The target is a Peptidase S26 domain-containing protein from Streptosporangiales, and its sequence may represent one domain of the full protein: MSVLLWVSGTAAGTALAAGAALAAARRRLVVVTVGGPSMEPTYVSGDRVLVLRRRSVRRGDVVVLAGPHDPPAGGLATTRWFVKRVAALPGDPVPERVRPAVPDPLVPPGKVVVLGDGARSADSRQWGYFPLDGVLGVAVRRLSRREG
The binder is a nanobody of 125 residues, and its starting sequence is: DVQLVESGGGLVQPGGSLRLSCAASGRTFSRYSMGWFRQAPGKAREFVVAINSGGSTADAVSLEGRFTISRDNAKNTVYLQINSLRPEDTAVYYCASAISYGEVVPPTPEFFDYWGQGTLVTVSS

In silico complex, binder last:
Amino acid sequence: MSVLLWVSGTAAGTALAAGAALAAARRRLVVVTVGGPSMEPTYVSGDRVLVLRRRSVRRGDVVVLAGPHDPPAGGLATTRWFVKRVAALPGDPVPERVRPAVPDPLVPPGKVVVLGDGARSADSRQWGYFPLDGVLGVAVRRLSRREG
Amino acid sequence: DVQLVESGGGLVQPGGSLRLSCAASGRTFSRYSMGWFRQAPGKAREFVVAINSGGSTADAVSLEGRFTISRDNAKNTVYLQINSLRPEDTAVYYCASAISYGEVVPPTPEFFDYWGQGTLVTVSS
Repeated sequence: MSVLLWVSGTAAGTALAAGAALAAARRRLVVVTVGGPSMEPTYVSGDRVLVLRRRSVRRGDVVVLAGPHDPPAGGLATTRWFVKRVAALPGDPVPERVRPAVPDPLVPPGKVVVLGDGARSADSRQWGYFPLDGVLGVAVRRLSRREG
Repeated sequence: DVQLVESGGGLVQPGGSLRLSCAASGRTFSRYSMGWFRQAPGKAREFVVAINSGGSTADAVSLEGRFTISRDNAKNTVYLQINSLRPEDTAVYYCASAISYGEVVPPTPEFFDYWGQGTLVTVSS
């Protein structure tokens, strides 16, 4: 009797703890709708994409990140948000296509090189490095695609 | 500066629907990202949905698509449609705006600059 109740209580406690951990992990997940053509054909405008909110990234990840600020019209700072692929991380060689935009052969600490998959992408080829601490999260998969 | 005023909160039955409105004052509403957040008693403020100036959206996975944002730039108004209401949706709902743009809208409160006072939604049990 006591062993059976103890085992049942332990299993219920483990299940409750696992449920709480899953709920916490789900709160780090968001769905974003991609705007613009810069990630074609991987993502097209209107795609709904599952994003895990975290700052750690690997080369080849598609990330949601803050980019260079535009000078604000009317005096307010404006943050520009992007969906791009990580092409190089600190210590990686700068890709040849990005070398005209930056002076270094290797990516400096705190910086990231990002490129859109699409032919029409404004990315590190134009603006050089993006701040690594501007990464909000990593795209983990496409959930749906608008009919094109 | 932008002022945001939420309306449409109230008491609703489980399974019901509710539409919240957020009227924005100030210049260039059409250039702002708009978002909805909520805060239940004793909990942190959580992201619900957001929409940028180009119409791209972000929504919290945990809310299972029951929350839809839309905007009417002619009326300087953003809406939150809440469907299949549950008791756990009981919270104060806040409208927020961000001076930001781009290919996505950020789904976190630290990137929103202006906030309304909130409107209470109560789902009876």

Both chains are numbered sequentially from their first residue. The S26 family includes the signal peptidases, which remove signal peptides from exported proteins. The structures described here are models, and every effect on binding is a computed estimate that no experiment has yet tested.

The target's site combines exposed strand backbone, a greasy surface and a few charges. Along the strand from Leu29 to Val34, the binder's second loop, CDR2, forms backbone hydrogen bonds: Thr57 pairs with target Thr33, and Asp59 with target Val31. Asp59 also makes a salt bridge with target Arg48. The long third loop, CDR3, covers the stretch from Leu76 to Lys84. There Ile99 and Tyr101 lie over target Leu76, Thr78 and Arg80, while Glu103 bonds to Ser38 and forms a salt bridge with Lys84. Val104, Pro106, Pro107 and Phe111 cover a hydrophobic patch that includes target Val30, Trp81 and Leu136.

The first mutant carries D59R in CDR2 and P106I in CDR3. Introduced into the working design, the pair produces a predicted loss in binding to the target, and neither substitution is kept. Asp59 pairs with target Arg48, and Pro106 rests against target Trp81. The model finds no reliable placement for the new side chains. Arginine at 59 would set positive charge against positive charge, a likely contributor, but the effect of P106I cannot be separated.

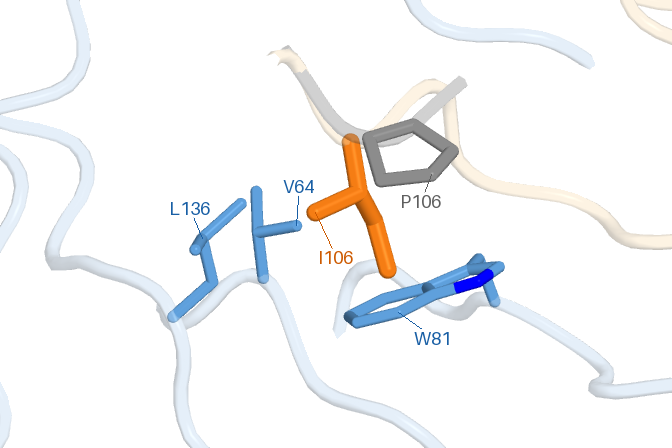
P106I near target Val64, Trp81 and Leu136, laid onto the earlier design's pose, with the old side chain gray, the new one orange and the target's residues blue. Only one of the repeated predictions is pictured each time, with dashes for its possible hydrogen bonds; a bond that most other predictions lack is treated as absent in the text.

The next mutant has a single substitution in CDR2, A58Y. Following it, the complex with the target is predicted to be less stable, so Ala58 stays. This small residue sits against target Val32. Tyrosine is far bulkier, and the likely problem is room, although the mutant's contacts are too uncertain to confirm this.

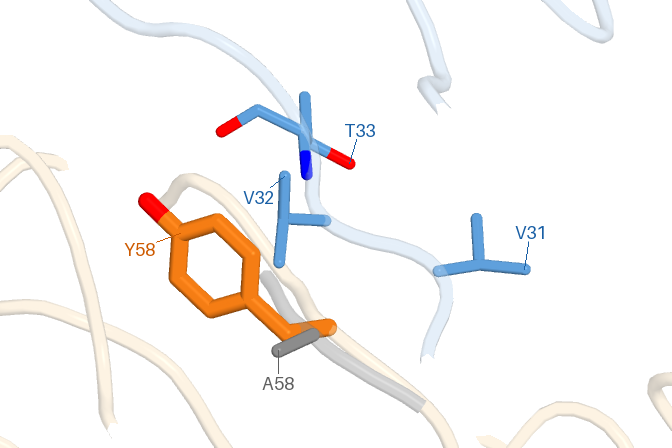
A58Y near target Val31, Val32 and Thr33, laid onto the earlier design's pose.

D59A and G102R are tested together. The double mutant's affinity for the target is estimated to be lower than that of the working design, which remains unchanged. Alanine has no charge to offer target Arg48, so the loss of the salt bridge probably contributes. Gly102, in CDR3, only grazes target Arg80 and Trp81; arginine there adds bulk and positive charge. No dependable set of new contacts emerges, and the two effects remain entangled.

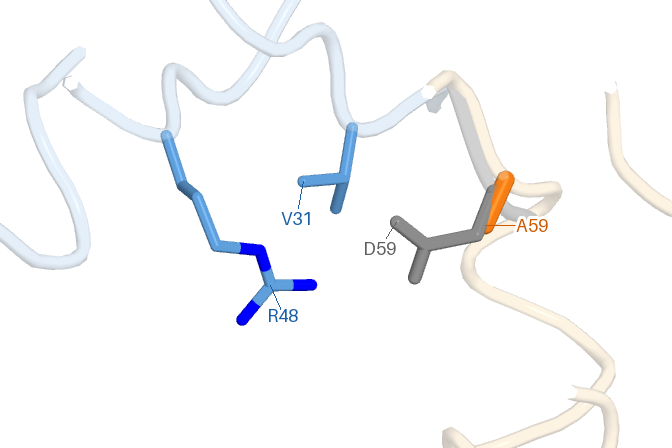
D59A near target Val31 and Arg48.

Another mutant combines P107L and F111V, both in CDR3. Should they be made, recognition of the target is predicted to deteriorate, and both are set aside. Pro107 touches target Val30 and Leu136, while Phe111 covers Trp81 and Leu136. Valine is smaller than phenylalanine and lacks its aromatic ring, so it may cover this patch less well. The mutant's own contacts cannot be read with any assurance, and the pair does not show which change matters more.

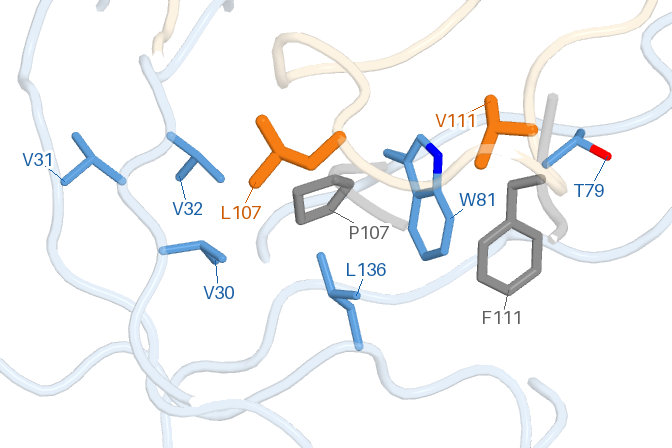
P107L and F111V near target Val30, Trp81 and Leu136.

S56R and T57V alter neighboring CDR2 residues. Together they are predicted to weaken binding to the target, and the working design keeps Ser56 and Thr57. Ser56 lies at the margin of the contact with target Thr33, Val34 and Gly35. Thr57 hydrogen-bonds to Thr33 through both its backbone and its side chain. Valine cannot make the side-chain bond, a plausible part of the loss, but the modeled pose is too unsettled to assess arginine's share.

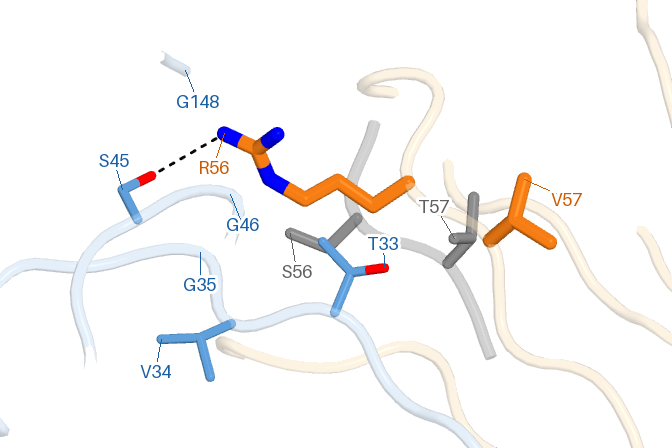
S56R and T57V near target Thr33, Val34 and Gly35.

S100T and E103V come next, both in CDR3. When placed in the working design, they are predicted to shift binding to the target unfavorably, and neither is carried forward. Ser100 rests on target Thr79. Glu103 does much more: its backbone pairs with Gly35 and Trp81, and its side chain reaches Ser38, the backbone of Val83 and the charge of Lys84. Valine can supply neither that charge nor those side-chain hydrogen bonds, which probably hurts. The part played by S100T remains open.

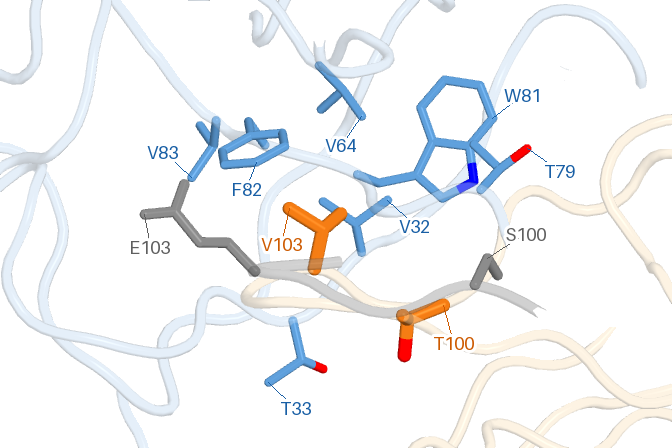
E103V and S100T near target Thr79, Trp81, Phe82 and Val83.

G102D is made alone. Introduced into the working design, it produces a predicted loss in binding to the target, so the glycine is retained. An acid close to target Arg80 might look attractive on charge alone, yet the prediction goes the other way. Since glycine has no side chain, the added bulk may be the difficulty; the uncertain pose offers no firmer explanation.

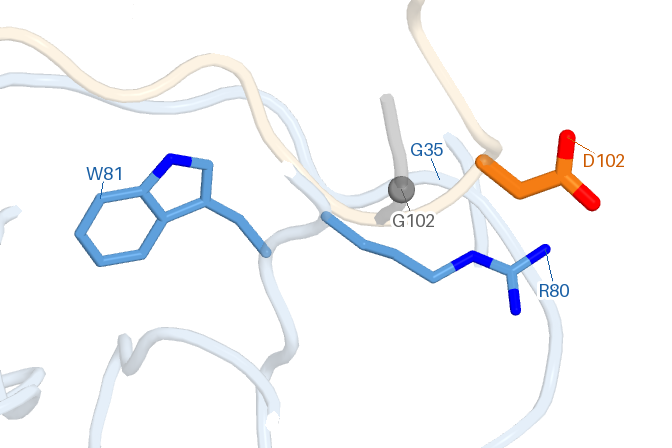
G102D near target Gly35, Arg80 and Trp81.

Y101G and T108K are paired in CDR3. Following these substitutions, the complex with the target is predicted to be about equally stable, and the working design is left as it was. Glycine removes tyrosine's contacts with target Thr78 and Arg80 and its hydrogen bond to Asp70, but the backbone pairing with Thr79 and Trp81 survives. Lysine at 108 still touches Leu136, loses Arg53 and brings its positive charge near Arg55. The retained backbone bonds may soften the change, though the contacts do not fully explain so level a result.

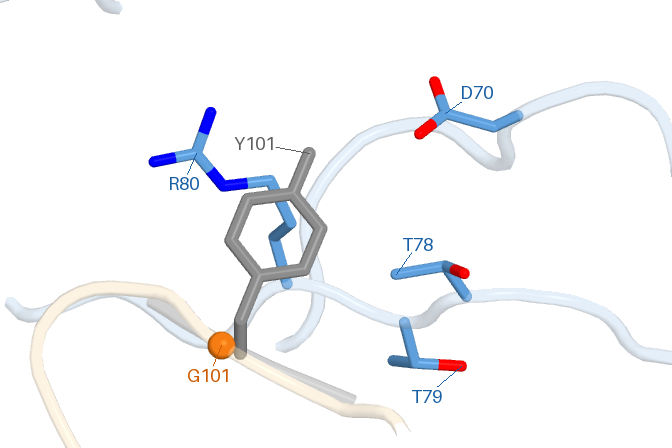
Y101G near target Asp70, Thr78, Thr79 and Arg80.

P107L now appears by itself. The variant's affinity for the target is estimated to be lower than that of the working design, and Pro107 remains. This shows that P107L is unfavorable even without F111V. Proline and leucine are both hydrophobic, so a simple change in polarity is not the cause. With no trustworthy contacts for Leu107, the reason stays unclear.

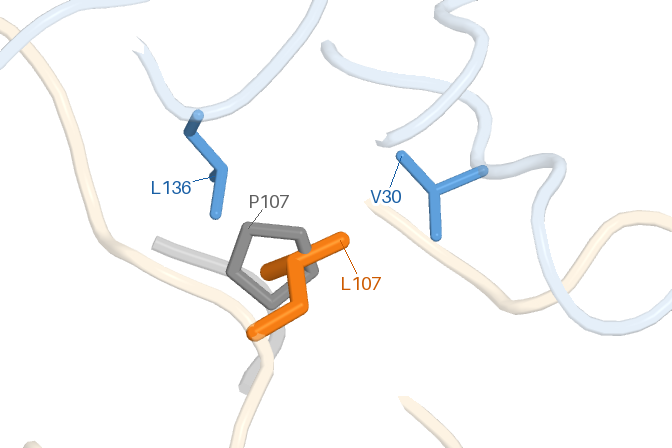
P107L near target Val30 and Leu136, laid onto the earlier design's pose.

A58Y returns, this time with E103T. Should both be made, recognition of the target is predicted to deteriorate, and neither enters the working design. A58Y is already predicted to be harmful alone, so this mutant cannot isolate E103T. Threonine is polar but uncharged, and it cannot replace glutamate's salt bridge with target Lys84. That loss may add to the problem, but the new arrangement is poorly defined.

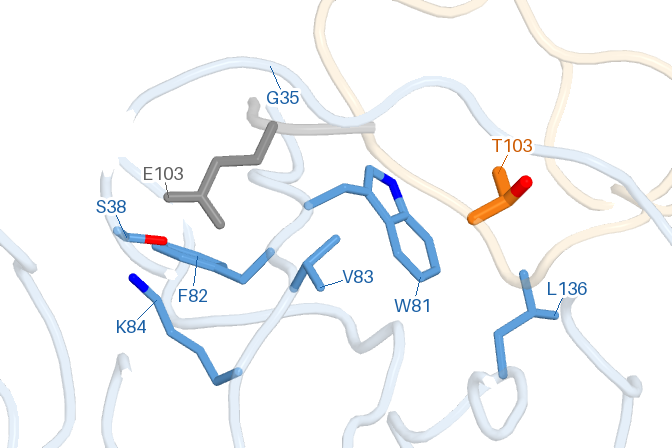
E103T near target Ser38, Trp81, Val83 and Lys84, laid onto the earlier design's pose.

I99K changes a single residue near the start of CDR3. It is predicted to strengthen binding to the target by a large margin, and Lys99 joins the working design. Ile99 touches target Leu76 and Thr78, and its backbone pairs with Thr79. Lysine keeps the contact with Leu76 and the backbone pairing but loses the one with Thr78. The listed contacts therefore do not explain the gain. They show only that a long, charged side chain is tolerated here.

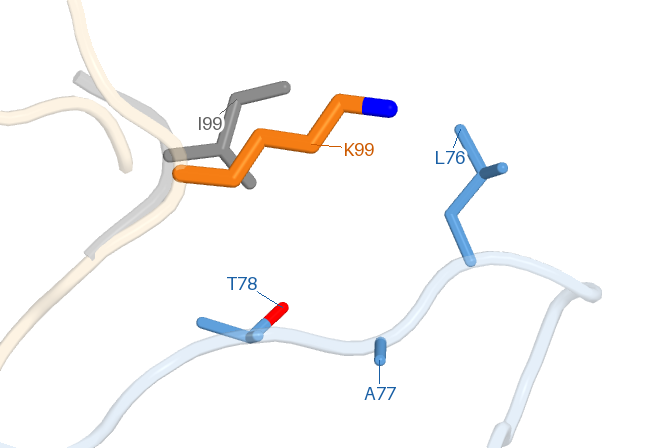
I99K near target Leu76, Ala77 and Thr78.

S100T and P106S are added to the design containing Lys99. When placed there, they are predicted to shift binding to the target favorably, again by a large margin, and both are carried forward. Thr100 now touches target Trp81 instead of Thr79, while Ser106 keeps proline's contact with Trp81. Elsewhere, Phe111 gains Thr79, but Phe47 loses Val30, Ala58 loses Val32 and Val104 loses Trp81. This mixed exchange does not account for the size of the gain, and credit cannot be divided between the two substitutions.

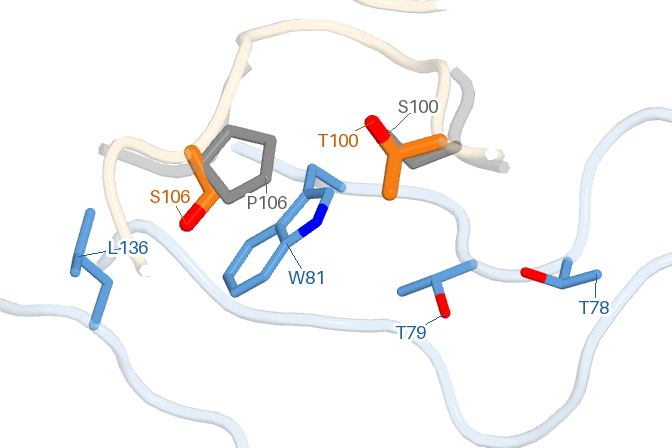
S100T and P106S near target Thr78, Thr79, Trp81 and Leu136.

S56N and D59E modify CDR2. Introduced into the working design, they produce a predicted gain in binding to the target, and both are retained. Asn56 hydrogen-bonds to target Thr33, where Ser56 bonded to that residue's backbone. Glu59 preserves the backbone pairing with Val31 and the salt bridge with Arg48, and also touches Val31. Glutamate's extra length, with the same charge, may help, but the pair does not isolate its effect from that of Asn56.

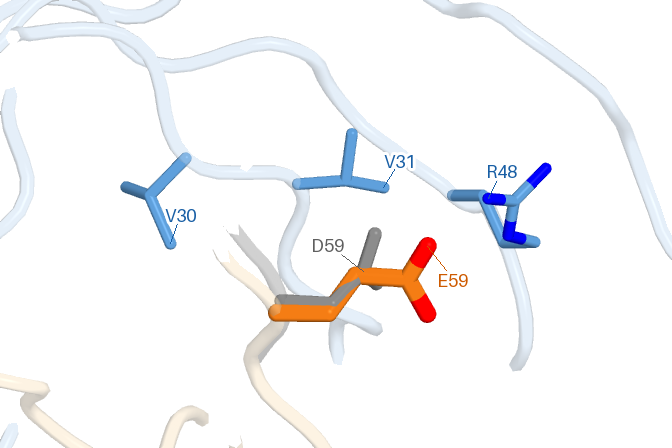
D59E near target Val30, Val31 and Arg48.

K99L and Y101L replace two CDR3 side chains. Following them, the complex with the target is predicted to be less stable, so Lys99 and Tyr101 stay. Leu99 keeps Leu76 but loses Thr78 and the backbone pairing with Thr79. Leu101 keeps its backbone bonds but no longer packs against Thr79. Thr100 also loses Trp81, and the hydrogen bonds around Thr33 rearrange. The lost contacts fit the prediction, but they do not separate the two substitutions.

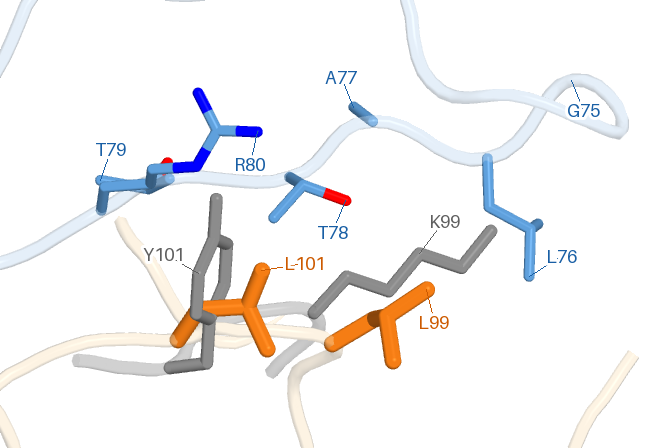
Y101L and K99L near target Leu76, Thr78, Thr79 and Arg80.

G55N and E103M are introduced together. The double mutant's affinity for the target is estimated to be far lower than that of the working design, and both are rejected. Gly55 makes only marginal contact with target Thr33. Glu103 holds the salt bridge with Lys84 and side-chain bonds to Ser38 and the backbone of Val83. Methionine is uncharged, so losing the salt bridge is a likely contributor. The contribution of Asn55 is unknown, as its placement is unreliable.

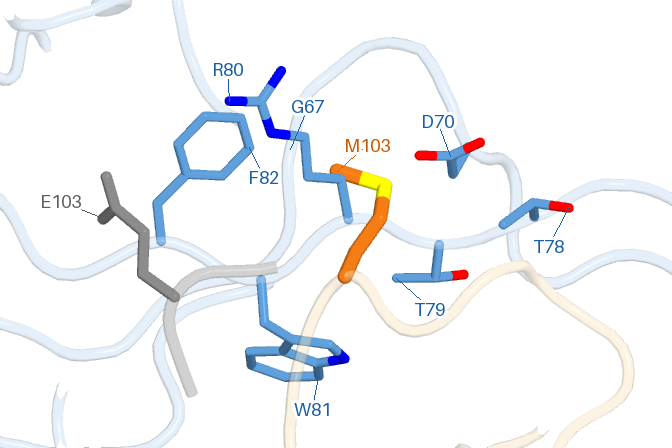
E103M near target Thr79, Arg80, Trp81 and Phe82, laid onto the earlier design's pose.

E59D is combined with Y101G. Should both be made, recognition of the target is predicted to deteriorate greatly, and the working design keeps Glu59 and Tyr101. Asp59 retains the salt bridge with Arg48 but loses its packing against Val31. Gly101 keeps its backbone pairing but loses tyrosine's contacts with Thr78, Thr79 and Arg80. Lys99 also loses its backbone bond to Thr79. The smaller side chains may leave the surface less well covered, but neither can be assigned the loss.

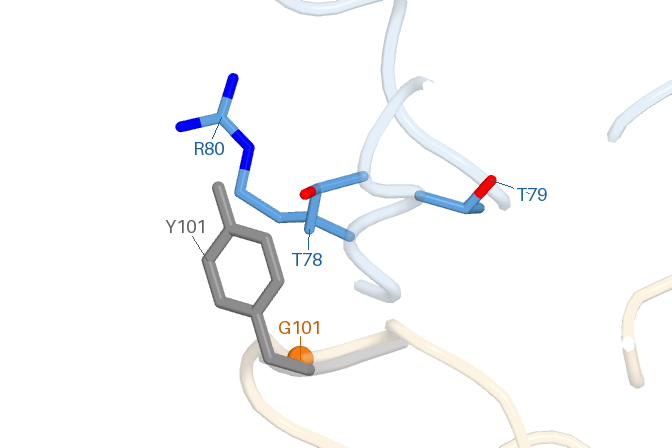
Y101G near target Thr78, Thr79 and Arg80.

E59L and Y101K make another pair. They are predicted to weaken binding to the target severely, and neither is accepted. Leu59 has no lasting contact with the target, so both the salt bridge with Arg48 and the backbone pairing with Val31 disappear. Lys101 merely brushes Thr79, and Thr100 loses Trp81. Leucine's lack of charge probably contributes, but the wider loss of contacts involves both altered regions.

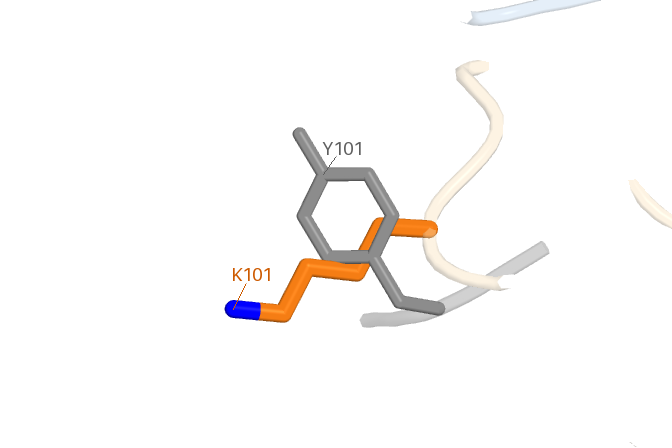
Y101K with the old binder laid onto the new pose, where no target residue is close enough to be drawn.

The best design overall therefore carries S56N, D59E, I99K, S100T and P106S, and its predicted binding is far stronger than that of the starting design. Its sequence is: DVQLVESGGGLVQPGGSLRLSCAASGRTFSRYSMGWFRQAPGKAREFVVAINSGGNTAEAVSLEGRFTISRDNAKNTVYLQINSLRPEDTAVYYCASAKTYGEVVSPTPEFFDYWGQGTLVTVSS

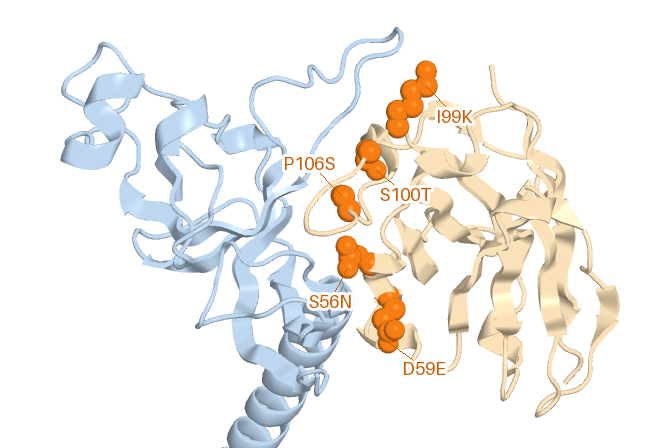
The whole final complex, with the target pale blue, the binder pale orange and the side chains that differ from the start shown as orange spheres.

For this target, the predictions favor a binder that pairs with exposed backbone and matches the nearby charges. In CDR2, position 59 calls for an acid facing target Arg48. Glutamate appears in the best design, but its advantage over aspartate is never isolated. Thr57 pairs with Thr33 and is best kept, Asn56 is a reasonable partner for the same residue, and Ala58 should stay small.

In CDR3, Glu103 is the central polar residue, linking Ser38, Val83 and Lys84. Valine, threonine and methionine all appear in weaker predicted mutants, though always beside another change. Lysine is favored over isoleucine at 99, for reasons the contacts do not reveal. Tyr101 offers broad contact, but its importance is unsettled: Y101G accompanies both a neutral result and a large loss. Thr100 and Ser106 are favored as a pair.

Around target Val30, Trp81 and Leu136, the predictions favor keeping Pro107 and, more tentatively, Phe111. The changes to avoid are positive or uncharged side chains at 59, bulk at 58, leucine at 107 and, on present evidence, any side chain at 102, where both aspartate alone and arginine in combination are predicted to be unfavorable.